Nanobody changes against a carrier domain-containing protein

The target was a carrier domain-containing protein from a Rhodospirillaceae bacterium.

Target sequence: MTANTHIQVLIEEYFPHLTANDYPTTFSEIGIDSFDLVEFRVAIQHAAQLNIPDADWIQFDCLQSIISYCATQSIADDKNK

Starting nanobody, numbered sequentially: DVQLVESGGGLVQPGGSLRLSCAASESTFSDHPMAWYRQGPGEQRELVAVILVDGETDYADSVKGRFTISRDNAKNMVYLLMSNLRPEDTAVYYCNRSRRGPWGQGTQVTVSS

Predicted structure:
């Protein structure tokens, strides 16, 4: 199962009040703070078997940016092996 | 509250096929990914198949190539077509948006010779 799939299932678990229309909205606008994101980051890395560097993580401002990043990583992993 | 009703389970021989159905009552059904989970005897519930809002599908490695998830947004239905069933596929099958519930009653699938 790909990282993109894992993340969308995790969003349903951690932020069940959101829909896909909320993904491009900034974290501050939808009420997601940095504490909410700590647990989510750990869950993503565990479920998708990814390591997200701090330098990349700090640039995400919405759920869509996280999804897009992980989709790129999933495609590269599948194709390279 | 979302109401989820799974059906279509039964007793089937190895190599057989079943189609599971999930009826969802939520009017925003099409705005969410949906998944099938299963729980075998003495096991934890595991994710089996996912269908995303855009229609993309994904599967656990243990069922890839044998199971097909689909949805009908007009009817608020999700399906799992299971082919080439094996004894290890024996479980109660659940549909849900996420692992957190609420869960339906599930539908029992038993694969036995």
């Amino acid at each position: 199962m790909t990282a993109n799939t894992h993340i969308q299932v995790l969003i349903e678990e951690y932020f069940p009040h959101l829909t896909a229309n909320d993904y491009p909205t900034t974290f501050s606008e939808i009420g997601i703070d940095s504490f909410d994101l700590v647990e989510f980051r750990v869950a993503i890395q565990h479920a998708a078997q990814l390591n997200i560097p701090d330098a990349d993580w700090i640039q995400f401002d919405c759920l869509q940016s996280i999804i897009s990043y992980c989709a790129t990583q999933s495609i590269a992993d599948d194709k390279n092996k | 509250d979302v109401q989820l009703v799974e059906s279509g389970g039964g007793l089937v021989q190895p190599g057989g096929s079943l189609r599971l159905s999930c009826a969802a009552s939520e009017s925003t059904f099409s705005d969410h990914p949906m998944a099938w989970y299963r729980q075998g005897p003495g096991e934890q519930r595991e994710l089996v198949a996912v269908i995303l809002v855009d229609g993309e599908t994904d599967y656990a490695d243990s069922v890839k190539g044998r199971f097909t998830i689909s949805r009908d947004n007009a009817k608020n239905m999700v399906y799992l077509l299971m082919s080439n069933l094996r004894p290890e596929d024996t479980a109660v099958y659940y549909c849900n948006r996420s692992r957190r519930g609420p869960w339906g009653q599930g539908t029992q699938v038993t694969v036995s010779s």

All structures and binding effects here were computed rather than measured, and may be mistaken.

The first candidate, R97->Y in CDR3, was predicted to bind far worse than the starting design. R97 had formed a salt bridge with target E12 and a hydrogen bond to the backbone of target P16. With tyrosine, the nanobody could not be placed reliably, suggesting that a neutral ring was a poor substitute for arginine's charge and flexible reach.

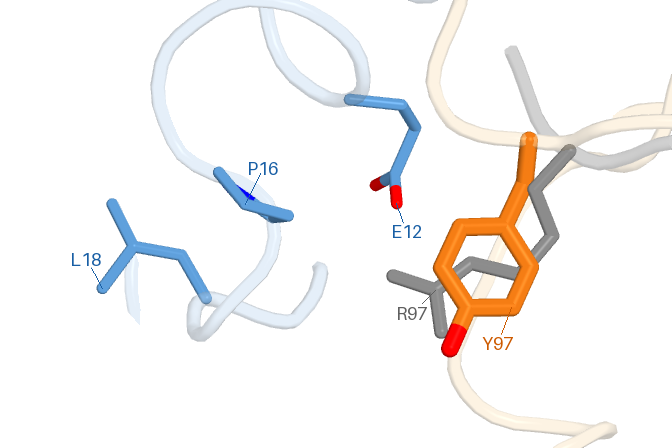
R97->Y beside target E12, P16 and L18, with the old side chain gray, the new one orange and target residues blue. Each close-up shows one of several predicted models, with close polar atoms joined by dashes; the text follows the consensus of the predictions, so the two can differ.

Pairing H32->Y in CDR1 with R100->N in CDR3 was predicted to diminish binding sharply. H32 had hydrogen-bonded to target E12 and rested against it and T19, while binder R100 lay against target E13. No dependable complex emerged, and either tyrosine's bulk or the lost positive charge could have been responsible.

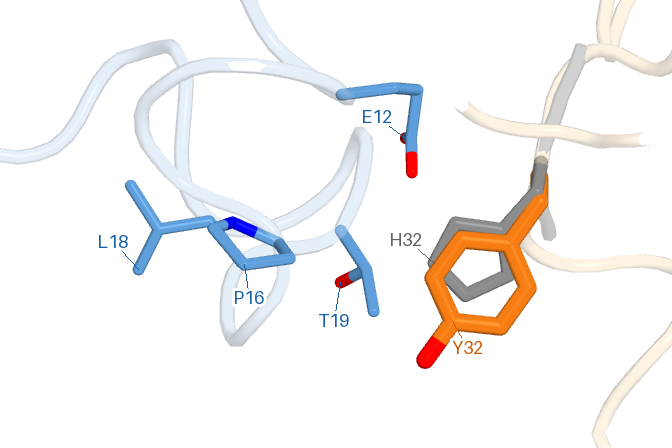
H32->Y near target E12, P16, L18 and T19.

With D58->A in CDR2, the nanobody was predicted to bind much worse. D58 had gripped the target's N-terminal end, touching M1 and T5 and hydrogen-bonding to T2, its backbone and T5. The new binding mode was uncertain, but alanine's methyl group cannot make those bonds, which probably explained the loss.

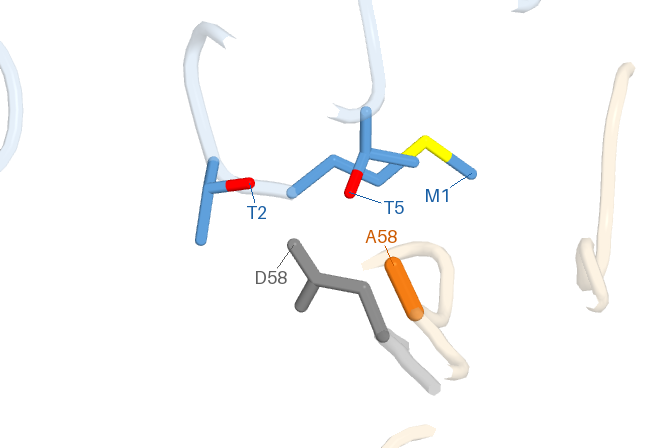
D58->A beside target M1, T2 and T5.

A candidate combining H32->N with L52->R in CDR2 was predicted to bind far worse. Asparagine may have fallen short of histidine's bond to target E12, and arginine put a long, charged chain where leucine had met target Q8. Without a trustworthy structure, both explanations remained guesses.

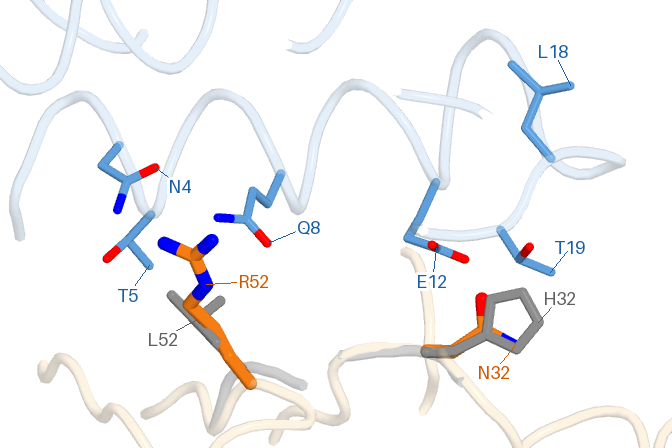
L52->R and H32->N overlaid on the earlier pose, near target Q8, E12 and T19.

Together, D58->N and the CDR3 change S98->T were predicted to diminish binding. Asparagine kept the size of D58, the partner of target T2 and T5, but swapped an accepting oxygen for a hydrogen-bond donor. Threonine added a methyl where S98 had only grazed target E12 and E13. The new contacts were unresolved.

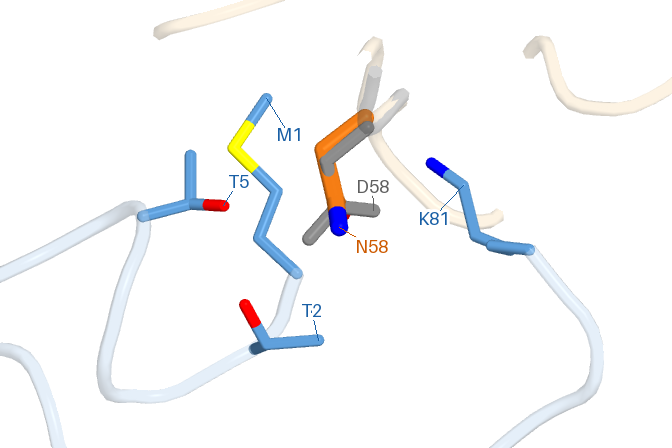
D58->N with target M1, T2, T5 and K81.

H32->Q with R100->L was predicted to bind much worse. Glutamine may not have reproduced the geometry of histidine's bond to target E12, and leucine removed a positive charge beside target E13. The model offered no firm arrangement in which to check either idea.

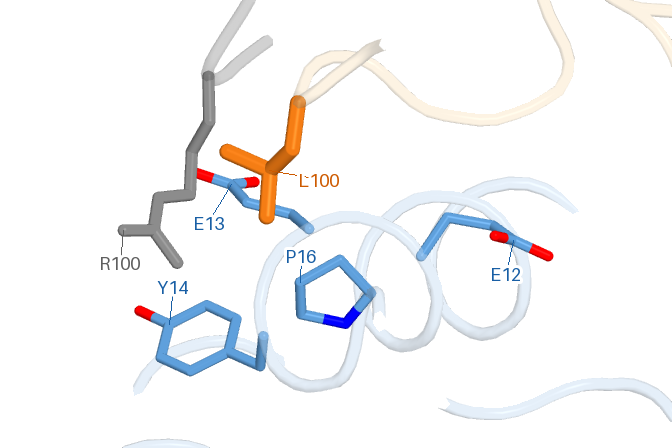
R100->L near target E12, E13, Y14 and P16.

The CDR1 change D31->L was predicted to boost binding. Aspartate had touched only target T19, whereas leucine lay against T19 and N21, and its backbone hydrogen-bonded to that of target A20. Binder T28 also gained contact with target T19, and binder V53 with target A20. Replacing a charged, water-seeking group with a nonpolar one plausibly let the loop settle closer. This candidate replaced the starting design as the parent, the base for further changes and comparisons.

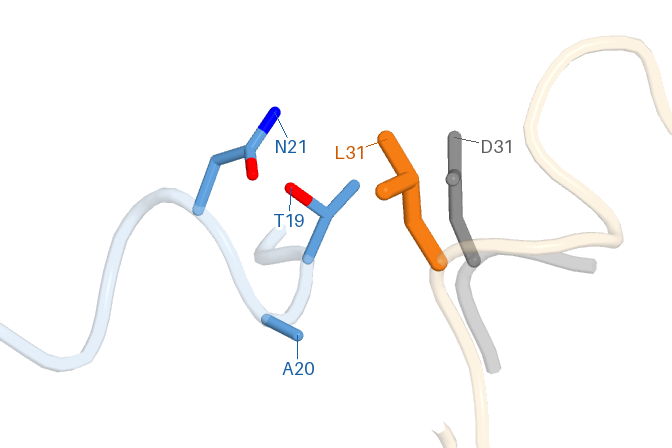
D31->L beside target T19, A20 and N21.

On that parent, V53->S in CDR2 plus R100->H was predicted to diminish binding greatly. V53 had leaned on target A20, and binder R100 had by now formed a salt bridge with target E13. No clear pose resulted, but serine offers less nonpolar surface, and mostly neutral histidine is a poor partner in a salt bridge.

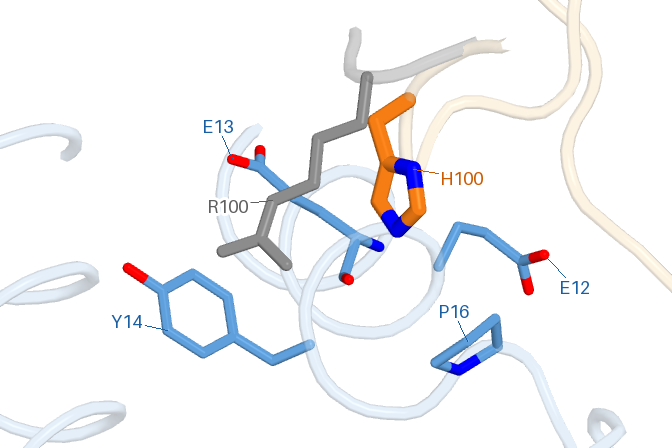
R100->H overlaid on the parent's pose, near target E12, E13 and P16.

The candidate carrying L52->G and R97->H was predicted to bind far worse. Glycine removed the side chain that had met target Q8, while histidine probably lacked the length and charge to link target E12 and P16 as arginine had. Its placement was unreliable.

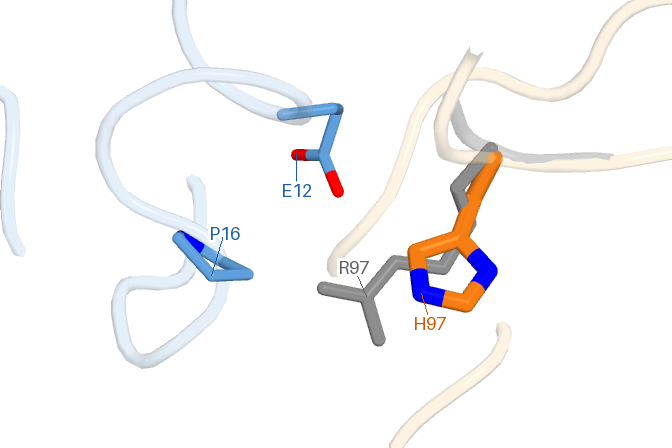
R97->H overlaid on the parent's pose, beside target E12 and P16.

Introducing L52->P and S98->I was predicted to diminish binding severely, and left the complex poorly defined. Proline may have distorted CDR2 where leucine had touched target Q8, or branched isoleucine may have crowded the spot where serine sat against target E12.

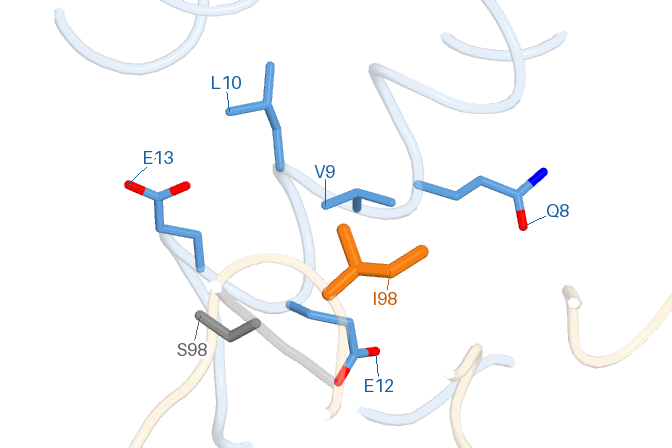
S98->I overlaid on the parent's pose, near target V9, E12 and E13.

With L52->V and R100->P, the nanobody was predicted to bind much worse. Valine stayed nonpolar but had less reach toward target Q8, and proline could not keep the salt bridge to target E13. No convincing structure showed which mattered more.

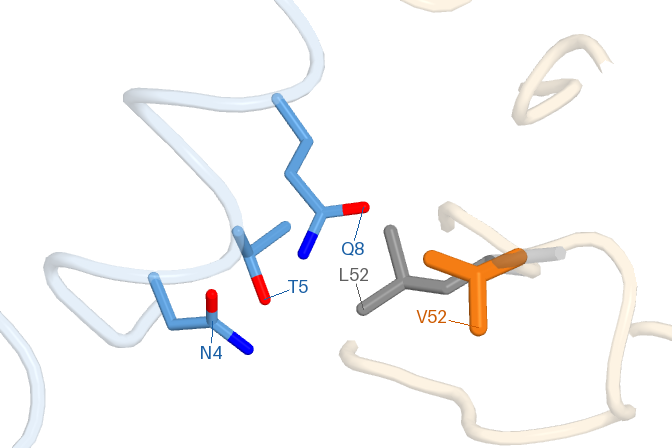
L52->V overlaid on the parent's pose, near target N4, T5 and Q8.

V53->S, this time alongside S98->P, was predicted to bind far worse, with no settled position on the target. Serine may have weakened valine's contact with target A20, while proline may have bent CDR3 where it met target E12.

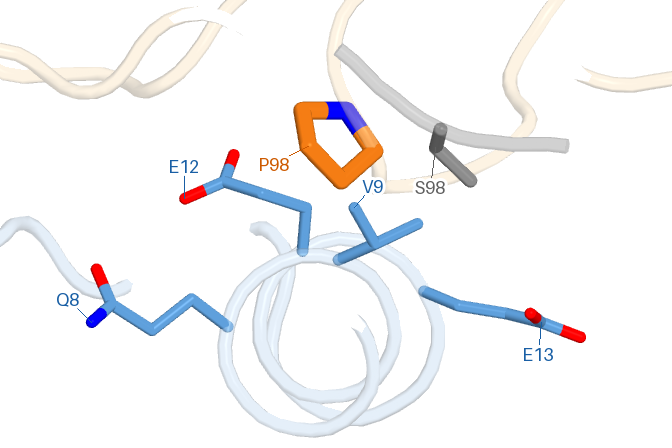
S98->P overlaid on the parent's pose, near target V9, E12 and E13.

A candidate with E56->D in CDR2 and R99->P in CDR3 was predicted to bind better, and became the parent. E56 had only brushed target N4, and aspartate made no lasting contact. Proline gave up arginine's salt bridge with target E13 and instead rested against target V9 and E13. That fit, or a stiffer loop, may have outweighed the lost charge pair, though neither change was tried alone.

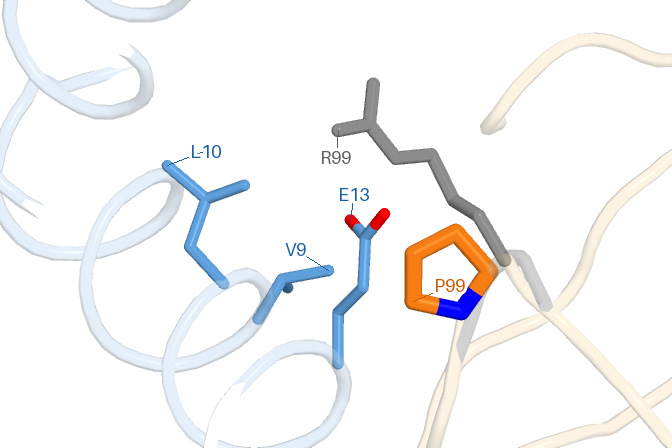
R99->P beside target V9, L10 and E13.

On its own, L52->F was predicted to diminish binding sharply. Phenylalanine kept leucine's contact with target Q8 and also reached T5, but binder V50 lost its contact with target V9. The larger ring may have wedged CDR2 away from the helix, so an added contact did not mean a better fit.

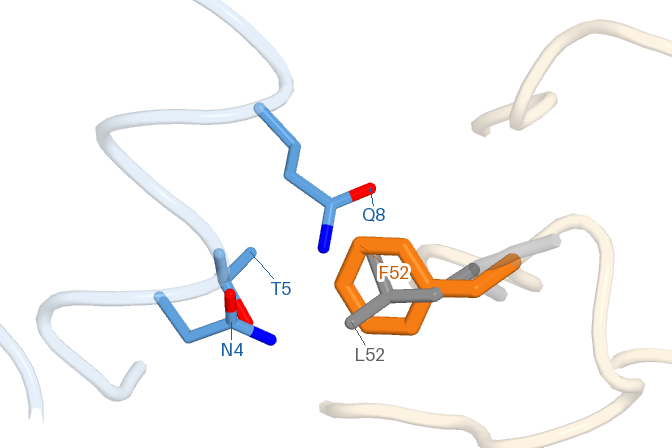
L52->F beside target N4, T5 and Q8.

The combination of L52->S and D58->T was predicted to bind much worse. Serine offered less surface than leucine to target Q8, and threonine lacked the carboxylate that had faced target T2 and T5. Both could have loosened CDR2, although the new contacts could not be established.

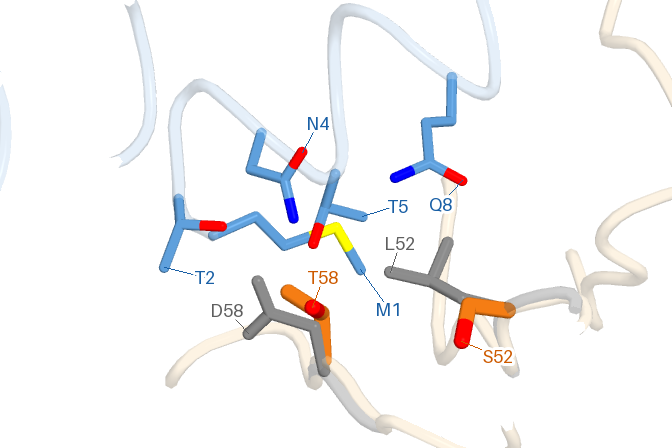
D58->T and L52->S overlaid on the parent's pose, near target T2, T5 and Q8.

The reversion L31->D, made with S98->T, was predicted to diminish binding greatly. Aspartate still touched target T19 but lost N21 and the backbone bond to A20, and binder T28 parted from target T19. Threonine added target E13 to serine's contact with E12. The undone CDR1 contacts seemed the likelier cause, though threonine may have contributed.

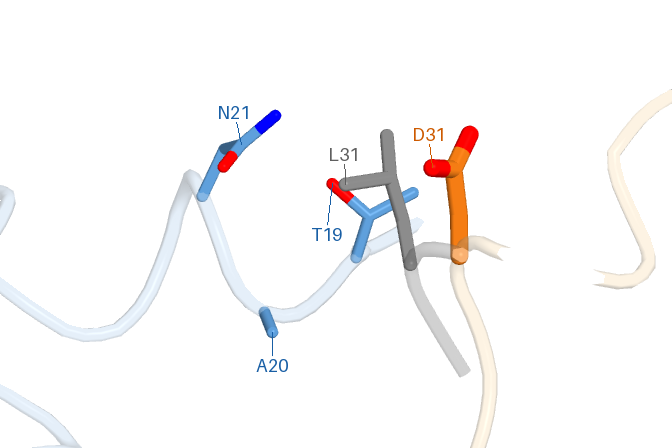
L31->D beside target T19, A20 and N21.

With P33->L in CDR1 and P99->K, the nanobody was predicted to bind better, and both changes passed into the parent. P33 had touched only target E12, whereas leucine spread across Q8, V9 and E12 and hydrogen-bonded to E12 through its backbone, which has the amide hydrogen that proline lacks. Binder K99 merely skimmed target E13, while binder S98 gained contact with that glutamate and binder R100 lost its salt bridge to it. The contacts pointed to leucine as the source of the gain, but no candidate isolated it.

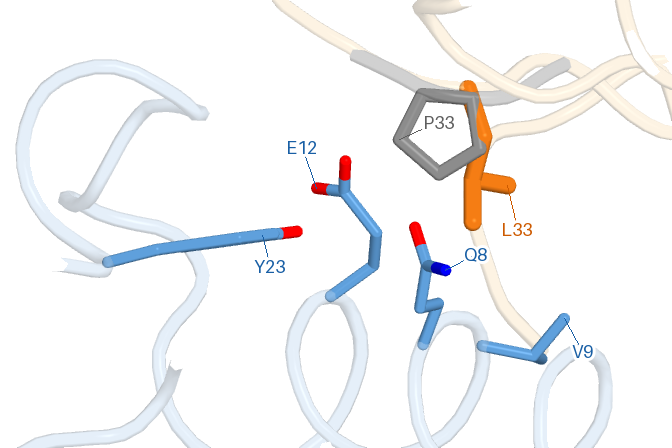
P33->L near target Q8, V9, E12 and Y23.

Joining L31->D to S98->P was predicted to diminish binding severely. Aspartate again kept only target T19, while proline added target V9 to serine's contacts with E12 and E13. Binder T28 and H32 both lost target T19, and binder L33 lost its backbone bond to target E12, suggesting a broad loosening of CDR1.

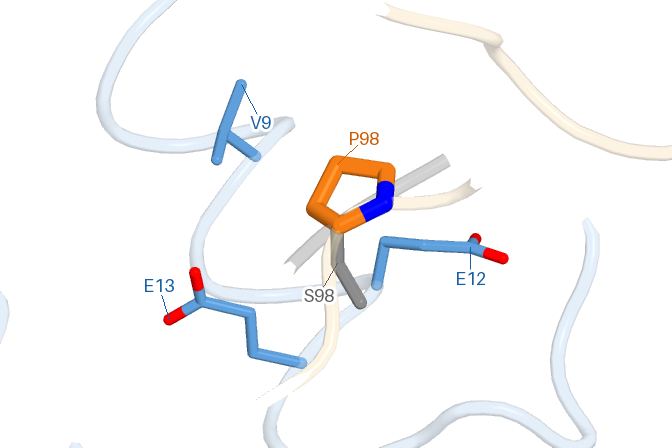
S98->P beside target V9, E12 and E13.

A candidate bearing L33->K and the CDR2 change Y59->F was predicted to bind far worse. Lysine brought a charge where leucine had covered target Q8, V9 and E12, and phenylalanine removed the hydroxyl from a tyrosine that scarcely reached target M1. Burying a charge near target V9 seemed the more probable cost, but the pose was too uncertain to tell.

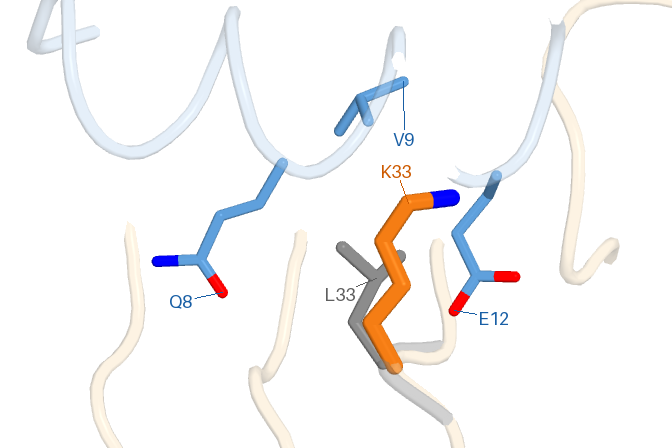
L33->K overlaid on the parent's pose, near target Q8, V9 and E12.

The best design overall carried D31->L, P33->L, E56->D and R99->K, the last reached by way of proline. It was predicted to bind far better than the starting nanobody, with moderate confidence in its modelled interface.

Final sequence: DVQLVESGGGLVQPGGSLRLSCAASESTFSLHLMAWYRQGPGEQRELVAVILVDGDTDYADSVKGRFTISRDNAKNMVYLLMSNLRPEDTAVYYCNRSKRGPWGQGTQVTVSS

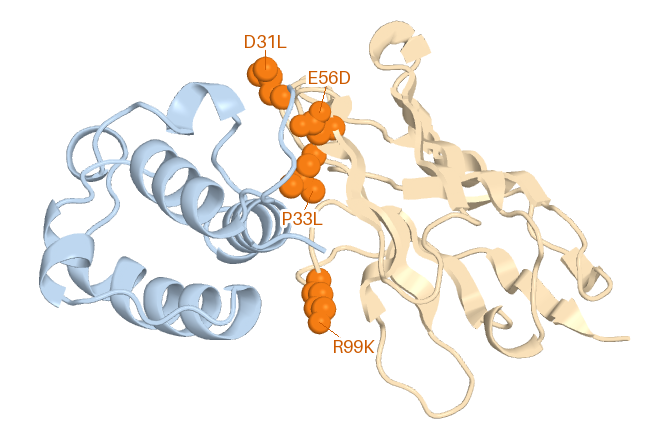
The final complex, with the target pale blue, the binder pale orange and side chains that differ from the start as orange spheres.

The predictions favored a binder that held the target's N-terminal end and acidic helix with polar anchors. These were aspartate at binder position 58 for target T2 and T5, and arginine at 97 for target E12 and the P16 backbone, each supported by a single change. Binder H32 at target E12, a small serine at 98 and binder R100 at target E13 also seemed worth keeping, though they were only changed in pairs.

Around those anchors, the predictions favored medium-sized nonpolar side chains: leucine at binder position 31 for target T19 to N21, leucine at 33 along the helix, leucine at 52 for target Q8 and valine at 53 for target A20. Binder L47 and V50 covered target M1 but were never varied, while positions 56 and 99 tolerated change. The clearest things to avoid were removing either anchor, aspartate at 31 and a bulky ring at 52, with less direct evidence against lysine at 33 and branched residues or proline at 98.